Our target was a bacterial acyl-CoA thioesterase from Pseudomonadota, possibly one domain of a larger protein. The site on it combined a hydrophobic amino-terminal helix with a neighbouring patch of hydrophobic and basic side chains.

The target's sequence was: MNLLLRYLILCLMLKSDKAKSSKPSYSDAIIRHYRILPHDMGFRHHVPNYRYLSFIELNIQQWLMQQRPTDKLGWVIASQQLTYIKESFLFDKLALRSQLLAWDKKYLYFRHEFWVKNDLNVVALTKIVLMLDGQVQPTSVIVQQDEQAHPVIKTWQDNLNEIKKLTPIK

The 69-residue minibinder began as: SKEKEKKIAKKLAEVFKADRKKMKLMEEFEEQNAGSGDEEEAEKQMEEIMAAYEEVMAKVEELEEIKAQ

Computed backbone of the complex, before any changes:
């Protein structure tokens, strides 16, 4: 319910914006503000850690809706990393700043920052795959075919590869 | 001051009431449009939800103004 409400609002706002403005570049930052409302909260006095994932999905969804060549192009999360620096509270106005940081032939890699006023509360990385009719799509349907590397993403991928080498927990 | 605290408490109650109304409208929308539904009726409900959301946002801004006084 919470994500569905915010998703509905996003769709209505983008329908209006599509009529008024030029299409942004895929490298442009997506900046959205999310006021924390009672329905975003759990039982605690701060925003639940899992709630930030919902806001990230909304920013990526906006990016995809503005960049996709067809409304049928979807996406799925392949991996995600969040670091919680400072708590956010009811009625805080979160500024979520998201940007495509890197890509290869299969994956798109986003960075994200959650700000409340001048405080950086959460940082994140999201790795996604594009999907059409249940099939993985190359990133070249949106971005230029040349790969764009970034040292932060390389380090993250090295860590993910090492995680895959761990023996299963017994 | 006690006067400021009373204003904050009153406005906070208004915010929670408006938020509950918005969520109730959203629940009704989900129930009526879970499968297929009347497209015109769905558009009217979406307009109601958007208006309720904007009312909540306006009341939150009023609350924040009172707190900053």
């Amino acid at each position: 319910m919470n994500l569905l409400l915010r998703y509905l609002i996003l769709c209505l706002m983008l329908k209006s914006d599509k009529a008024k403005s030029s299409k942004p570049s895929y490298s442009d930052a997506i900046i959205r503000h999310y006021r924390i409302l009672p329905h975003d909260m759990g039982f605690r006095h701060h925003v639940p850690n899992y709630r930030y994932l919902s806001f990230i999905e909304l920013n990526i969804q906006q990016w995809l809706m503005q960049q996709r060549p067809t409304d049928k192009l979807g996406w799925v999360i392949a991996s995600q990393q969040l670091t919680y620096i400072k708590e956010s509270f009811l009625f805080d106005k979160l500024a979520l700043r998201s940007q495509l940081l890197a890509w290869d032939k299969k994956y798109l890699y986003f960075r994200h920052e959650f700000w409340v006023k001048n405080d950086l509360n959460v940082v994140a990385l999201t790795k996604i795959v594009l999907m059409l009719d249940g099939q993985v799509q190359p990133t070249s349907v949106i971005v230029q075919q040349d790969e764009q590397a970034h040292p932060v993403i390389k380090t993250w991928q090295d860590n993910l590869n090492e995680i895959k080498k761990l023996t299963p927990i017994k | 001051s006690k006067e400021k605290e009373k204003k904050i408490a009153k406005k906070l109650a208004e915010v929670f009431k408006a938020d509950r109304k918005k969520m109730k409208l959203m629940e009704e929308f989900e129930e009526q449009n879970a499968g297929s539904g009347d497209e015109e009726e769905a558009e009217k409900q979406m307009e109601e939800i958007m208006a309720a959301y904007e009312e909540v946002m306006a009341k939150v801004e009023e609350l924040e103004e009172i707190k900053a006084q």

The target's first helix offered Leu4, Leu5, Leu8, Ile9 and Leu12, and the patch held Arg35, Leu37, Pro38, His39, Leu90, Phe91 and Lys93. The binder laid two helices across them.

Every structure and outcome here came from a model's prediction, not a laboratory measurement. A script made each variant from the best design so far, which I'll call the template.

## Proline in place of Glu64

We began with proline in place of Glu64, which sat late in the binder's second helix and only grazed the target's Arg35 and Phe91. The predicted interaction suffered badly, and the template stayed. The variant could not be placed with confidence, probably because proline, lacking a backbone amide hydrogen, disturbed the helix.

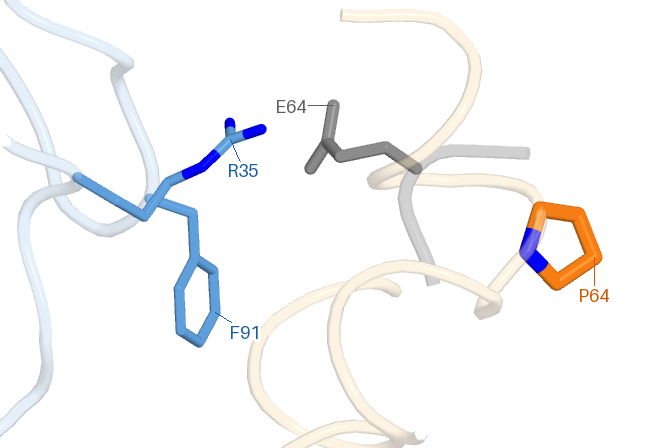
Proline (orange) in place of Glu64 (gray), laid onto the earlier pose, with the target's Arg35 and Phe91 in blue. Dashes in these pictures mark polar contacts in a single prediction; the text follows the consensus of the predictions, so the two can differ.

## Phenylalanine in place of Met57

Next came phenylalanine in place of Met57, a second-helix residue resting on the target's Arg35 and Leu37. This seemed to hurt predicted binding and was dropped. The ring reached the same partners, but contacts along the binder's first helix rearranged. A bulky, rigid ring may have fitted less easily than methionine.

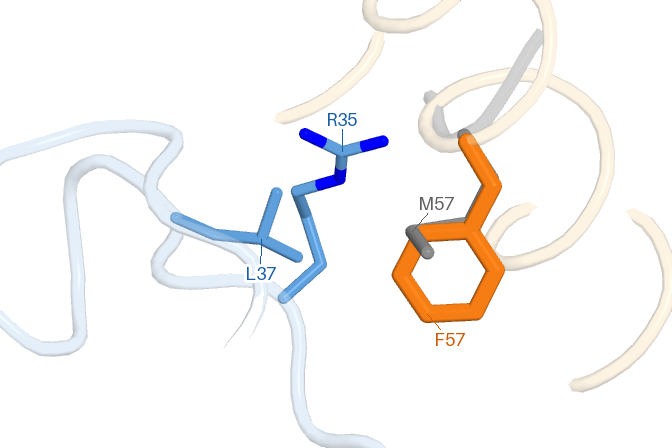
Phenylalanine in place of Met57, with the target's Arg35 and Leu37.

## Threonine in place of Phe16

On the binder's first helix, threonine went in place of Phe16, whose ring lay against the target's Pro38. Following this replacement, modelled binding was severely impaired, and the variant was discarded. No reliable pose emerged. Aromatic rings stack well on proline, and small, polar threonine presumably could not cover that surface.

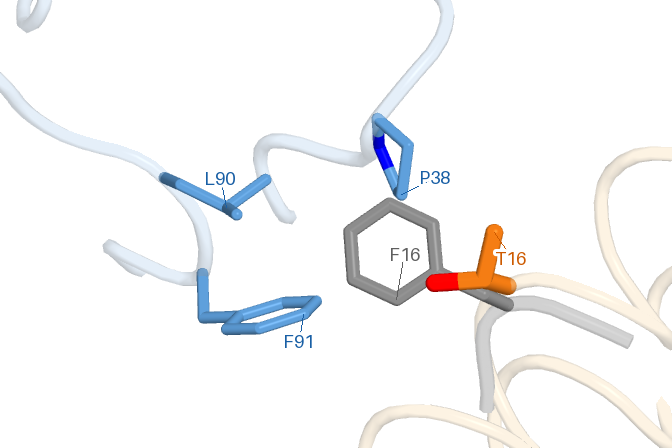
Threonine in place of Phe16, with the target's Pro38, Leu90 and Phe91.

## Lysine in place of Met46

This variant had lysine in place of Met46, which touched the target's Leu8 from the second helix. The computed interaction suffered greatly, so methionine stayed. The model found no convincing arrangement, perhaps because a charge was costly beside the target's hydrophobic helix.

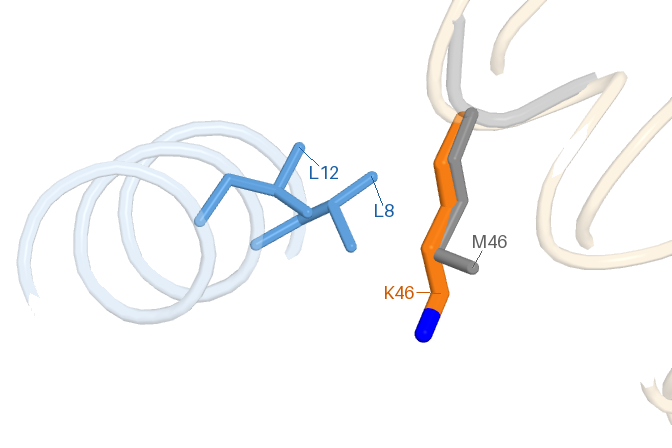
Lysine in place of Met46, laid onto the earlier pose, with the target's Leu8 and Leu12.

## Valine in place of Met26

Then came valine in place of Met26, a first-helix residue nestled against the target's Met1, Leu4 and Leu5. It appeared to help predicted binding, and this variant became the template.

Valine kept those partners. Elsewhere, the binder's Phe16 reached the target's Leu90, and its Asp19 hydrogen-bonded to the target's backbone at His39. The target's Leu8 exchanged the binder's Met46 and Ile49 for Phe29. The shorter hydrophobic side chain may have let the first helix settle more snugly.

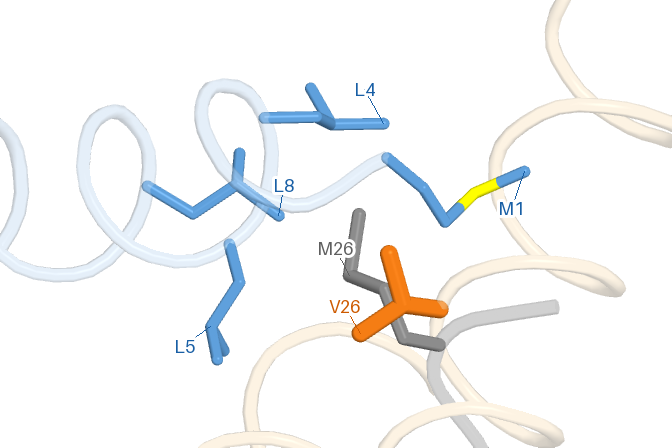
Valine in place of Met26, with the target's Met1, Leu4, Leu5 and Leu8.

## Lysine in place of Glu61

Lysine in place of Glu61 reversed a second-helix charge that had formed a salt bridge with the target's Arg35. Afterwards, the complex showed essentially unchanged predicted binding, and the template stood. Lysine found no lasting partner, but the binder's Glu64 took over the bridge, which probably made up for the loss.

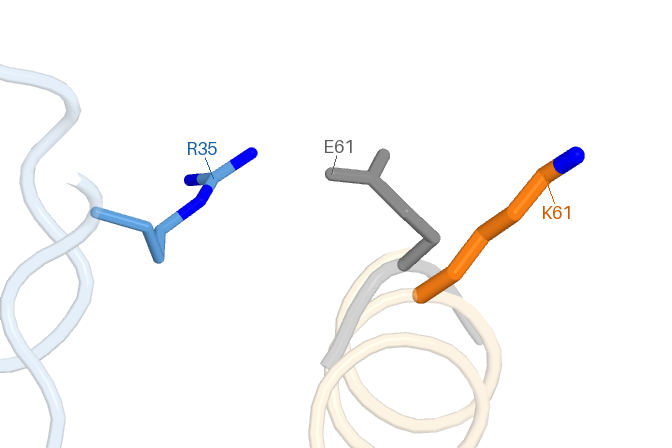
Lysine in place of Glu61, with the target's Arg35.

## Glutamate in place of Tyr53

Midway along the second helix, glutamate went in place of Tyr53, which in this template covered the target's Ile9 and Leu37. The modelled interaction suffered, and tyrosine was retained. Glutamate made no stable contact, and the binder's Lys22 lost hold of the target's Leu5 and His39. A carboxylate was likely a poor match for that hydrophobic surface.

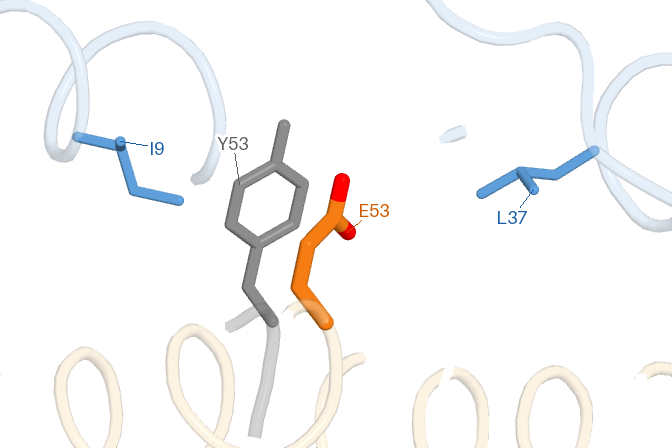
Glutamate in place of Tyr53, with the target's Ile9 and Leu37.

## Tyrosine in place of Phe16

Tyrosine in place of Phe16 added a hydroxyl to the ring that now touched the target's Pro38 and Leu90. It seemed not to matter for predicted binding and was not kept. Tyrosine held the same partners, suggesting that the ring did the work and the hydroxyl was simply tolerated.

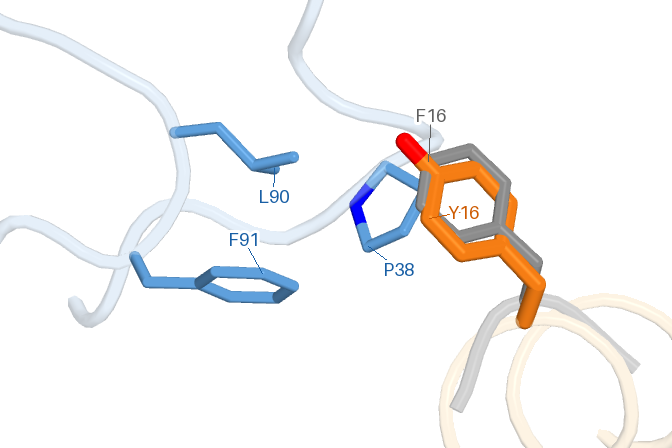
Tyrosine in place of Phe16, with the target's Pro38, Leu90 and Phe91.

## Isoleucine in place of Leu12

Here we had isoleucine in place of the binder's Leu12, which leaned on the target's Phe91 from the first helix. Following the replacement, computed binding was about the same, and leucine stayed. Isoleucine only brushed Phe91, so tight packing from this position was apparently not essential.

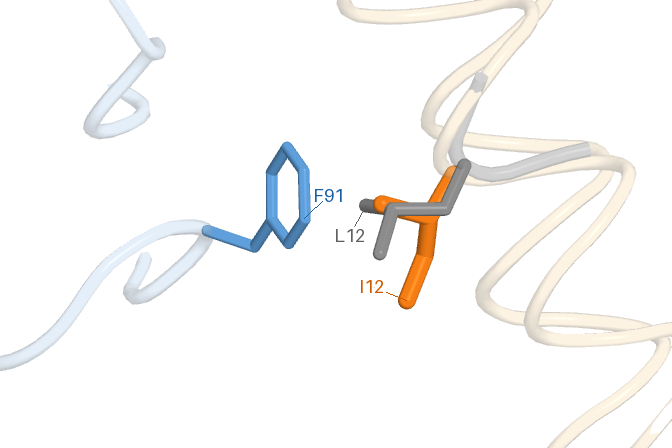
Isoleucine in place of the binder's Leu12, with the target's Phe91.

## Leucine in place of Phe16

Leucine in place of Phe16 put an aliphatic side chain where the ring had met the target's Pro38 and Leu90. The predicted interaction suffered, and the variant was set aside. Leucine scarcely reached Pro38, and the binder's Asp19 lost its hydrogen bonds to the target's His39. Taken with threonine and tyrosine, this suggested that hydrophobicity alone fell short of what a broad aromatic face supplied.

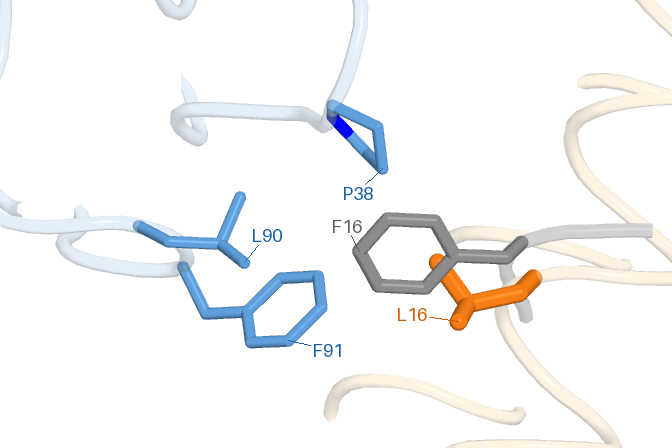
Leucine in place of Phe16, with the target's Pro38, Leu90 and Phe91.

## Isoleucine in place of Leu63

The next variant carried isoleucine in place of Leu63, a second-helix contact with the target's Phe91. It appeared to weaken modelled binding and was dropped. Isoleucine still lay against Phe91, so the contacts did not explain the result. Branching close to the backbone may have suited this turn of helix less well.

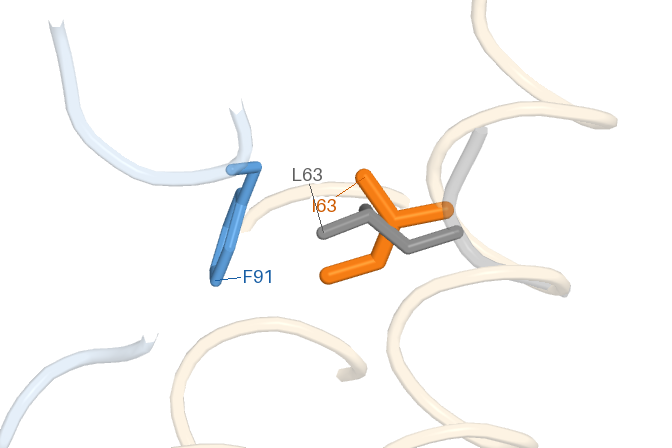
Isoleucine in place of Leu63, with the target's Phe91.

## Aspartate in place of Met57

Aspartate in place of Met57 brought a negative charge where methionine had touched the target's Arg35 and Leu37. The resulting complex showed little change in predicted binding, and the template remained.

The pose shifted, however. Aspartate formed salt bridges with the target's Arg35 and Lys93, while the binder's Asp19 lost its hydrogen bonds to the target's His39. Gains and losses plausibly cancelled.

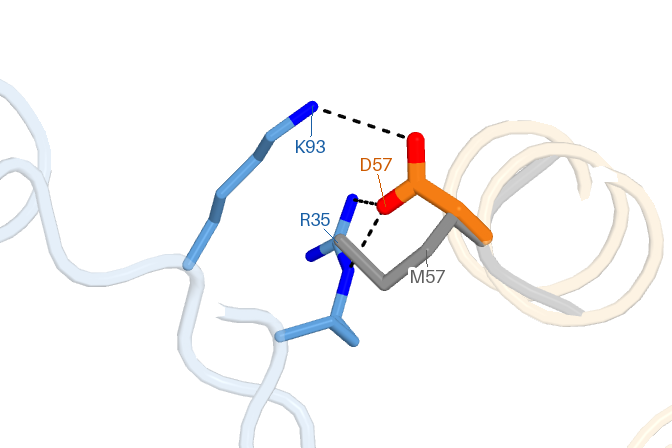
Aspartate in place of Met57, with the old binder laid onto the new pose beside the target's Arg35 and Lys93.

## Threonine in place of Val15

Threonine in place of Val15 swapped a methyl for a hydroxyl where the first helix met the target's Phe91. The computed interaction suffered heavily, and valine stayed. No trustworthy pose was found. Because these side chains are so alike in shape, the likely cause was polarity against the target's aromatic ring.

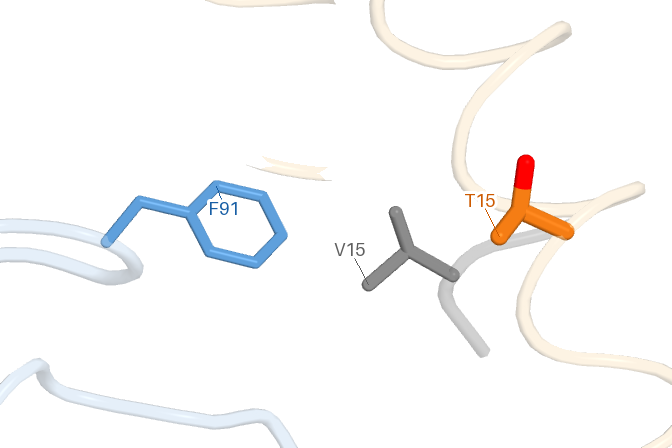
Threonine in place of Val15, laid onto the earlier pose, with the target's Phe91.

## Aspartate in place of Glu64

Aspartate in place of Glu64 shortened the acid that had only skimmed the target's Arg35 and Phe91. This seemed to help predicted binding, and the variant, still carrying Val26, became the template. Aspartate formed a salt bridge with Arg35, while the binder's Glu61 gave up its own. The shorter side chain may have presented the charge in a better position.

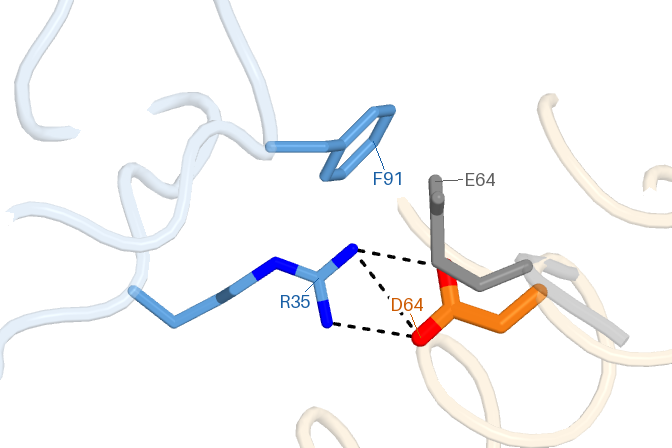
Aspartate in place of Glu64, with the target's Arg35 and Phe91.

## Arginine in place of Lys2, methionine in place of Lys22

Two first-helix replacements arrived together: arginine in place of Lys2, which had no regular partner, and methionine in place of Lys22, which touched the target's Leu5 and hydrogen-bonded to its His39. Following them, the complex showed improved predicted binding, and both entered the template.

Arg2 found no steady partner either. Met22 kept the Leu5 contact without the hydrogen bond, and the binder's Asp19 now rested against His39. Removing a charge beside Leu5 may have helped, but neither replacement was tested alone, so neither could take the credit.

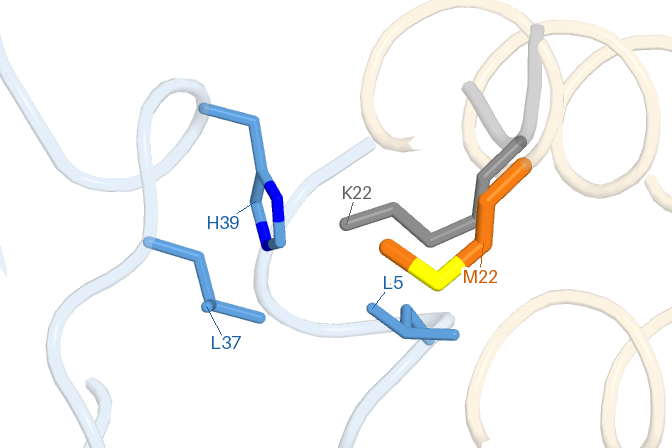
Methionine in place of Lys22, with the target's Leu5, Leu37 and His39.

## Leucine in place of Met57

We then saw leucine in place of Met57, which still lay on the target's Arg35 and Leu37. The modelled interaction was largely unaffected, and methionine stayed. Leucine made the same contacts, presumably because it was similarly hydrophobic without phenylalanine's bulk.

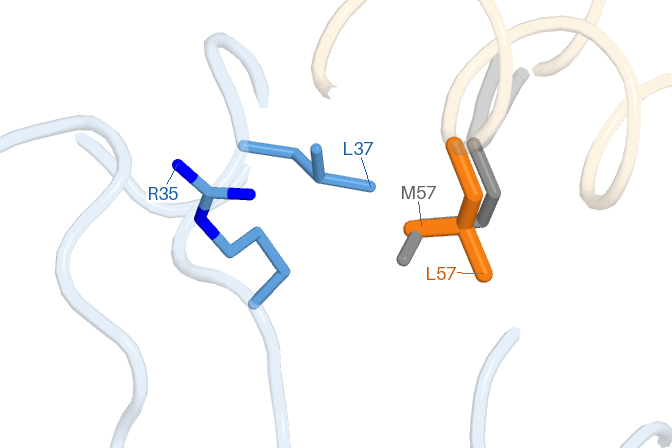
Leucine in place of Met57, with the target's Arg35 and Leu37.

## Aspartate in place of Glu61

Aspartate went in place of Glu61, which by now had no persistent contact with the target. It appeared to make little difference to predicted binding and was not adopted. Aspartate was equally unengaged, probably because the binder's Asp64 already paired with the target's Arg35.

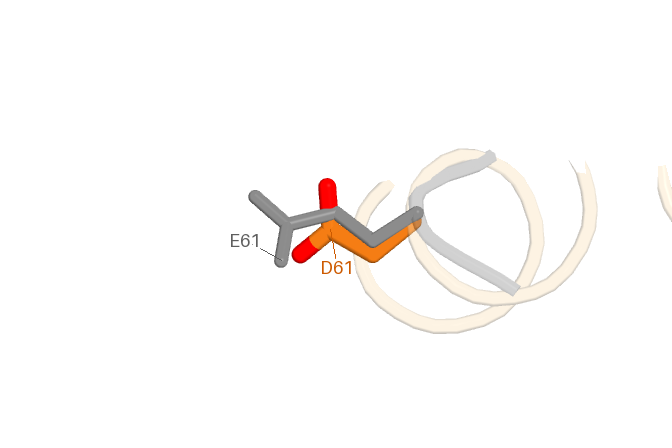
Aspartate in place of Glu61, with no target residue near enough to draw.

## Isoleucine in place of Val15

Isoleucine in place of Val15 enlarged a side chain that now touched the target's Pro38 and Phe91. Following this replacement, computed binding was about unchanged, and the template held. Isoleucine kept the same partners, so the position apparently accepted extra hydrocarbon far more readily than a hydroxyl.

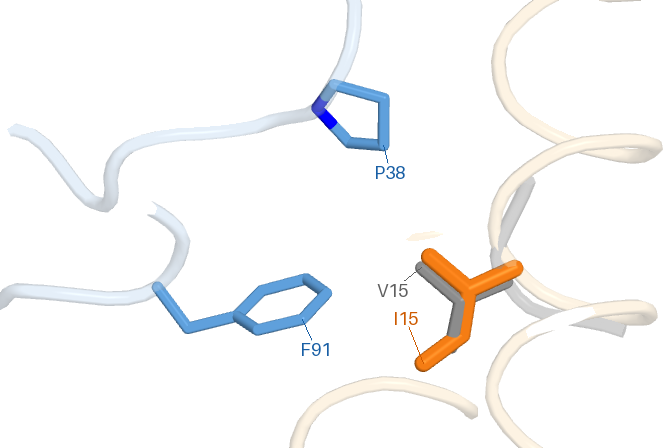
Isoleucine in place of Val15, with the target's Pro38 and Phe91.

## What the target wanted

The best design overall was: SREKEKKIAKKLAEVFKADRKMMKLVEEFEEQNAGSGDEEEAEKQMEEIMAAYEEVMAKVEELDEIKAQ

It carried arginine in place of Lys2, methionine in place of Lys22, valine in place of Met26 and aspartate in place of Glu64. Its interface was modelled with confidence, and its predicted binding was far better than at the start.

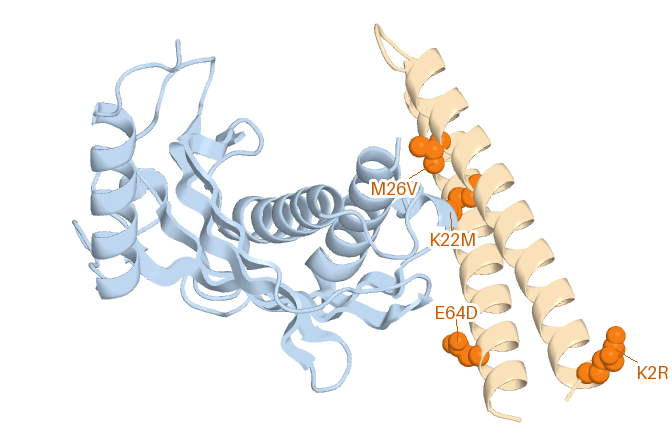
The final complex, with the target pale blue, the binder pale orange and side chains that differ from the start as orange spheres.

So what did the predictions favor? Around the target's Pro38, Leu90 and Phe91, they favored a hydrophobic cluster on the binder: phenylalanine or tyrosine at 16, valine or isoleucine at 15, leucine or isoleucine at 12, and leucine at 63. Beside it, the binder's Asp19 hydrogen-bonded to the target's His39, although that aspartate was never varied.

Along the target's first helix, they favored compact valine at binder position 26, tyrosine at 53 and methionine at 46, even though Met46 had no steady contact in the final complex. Methionine at 22 was supported only together with arginine at 2. For the target's Arg35, they favored aspartate at binder position 64, while 61 was permissive and 57 accepted methionine, leucine or, with a shifted pose, aspartate.

The binder replacements that the predictions penalized most were threonine at 15 or 16, lysine at 46 and proline at 64. Less costly, but still to be avoided, were leucine at 16, glutamate at 53, phenylalanine at 57 and isoleucine at 63.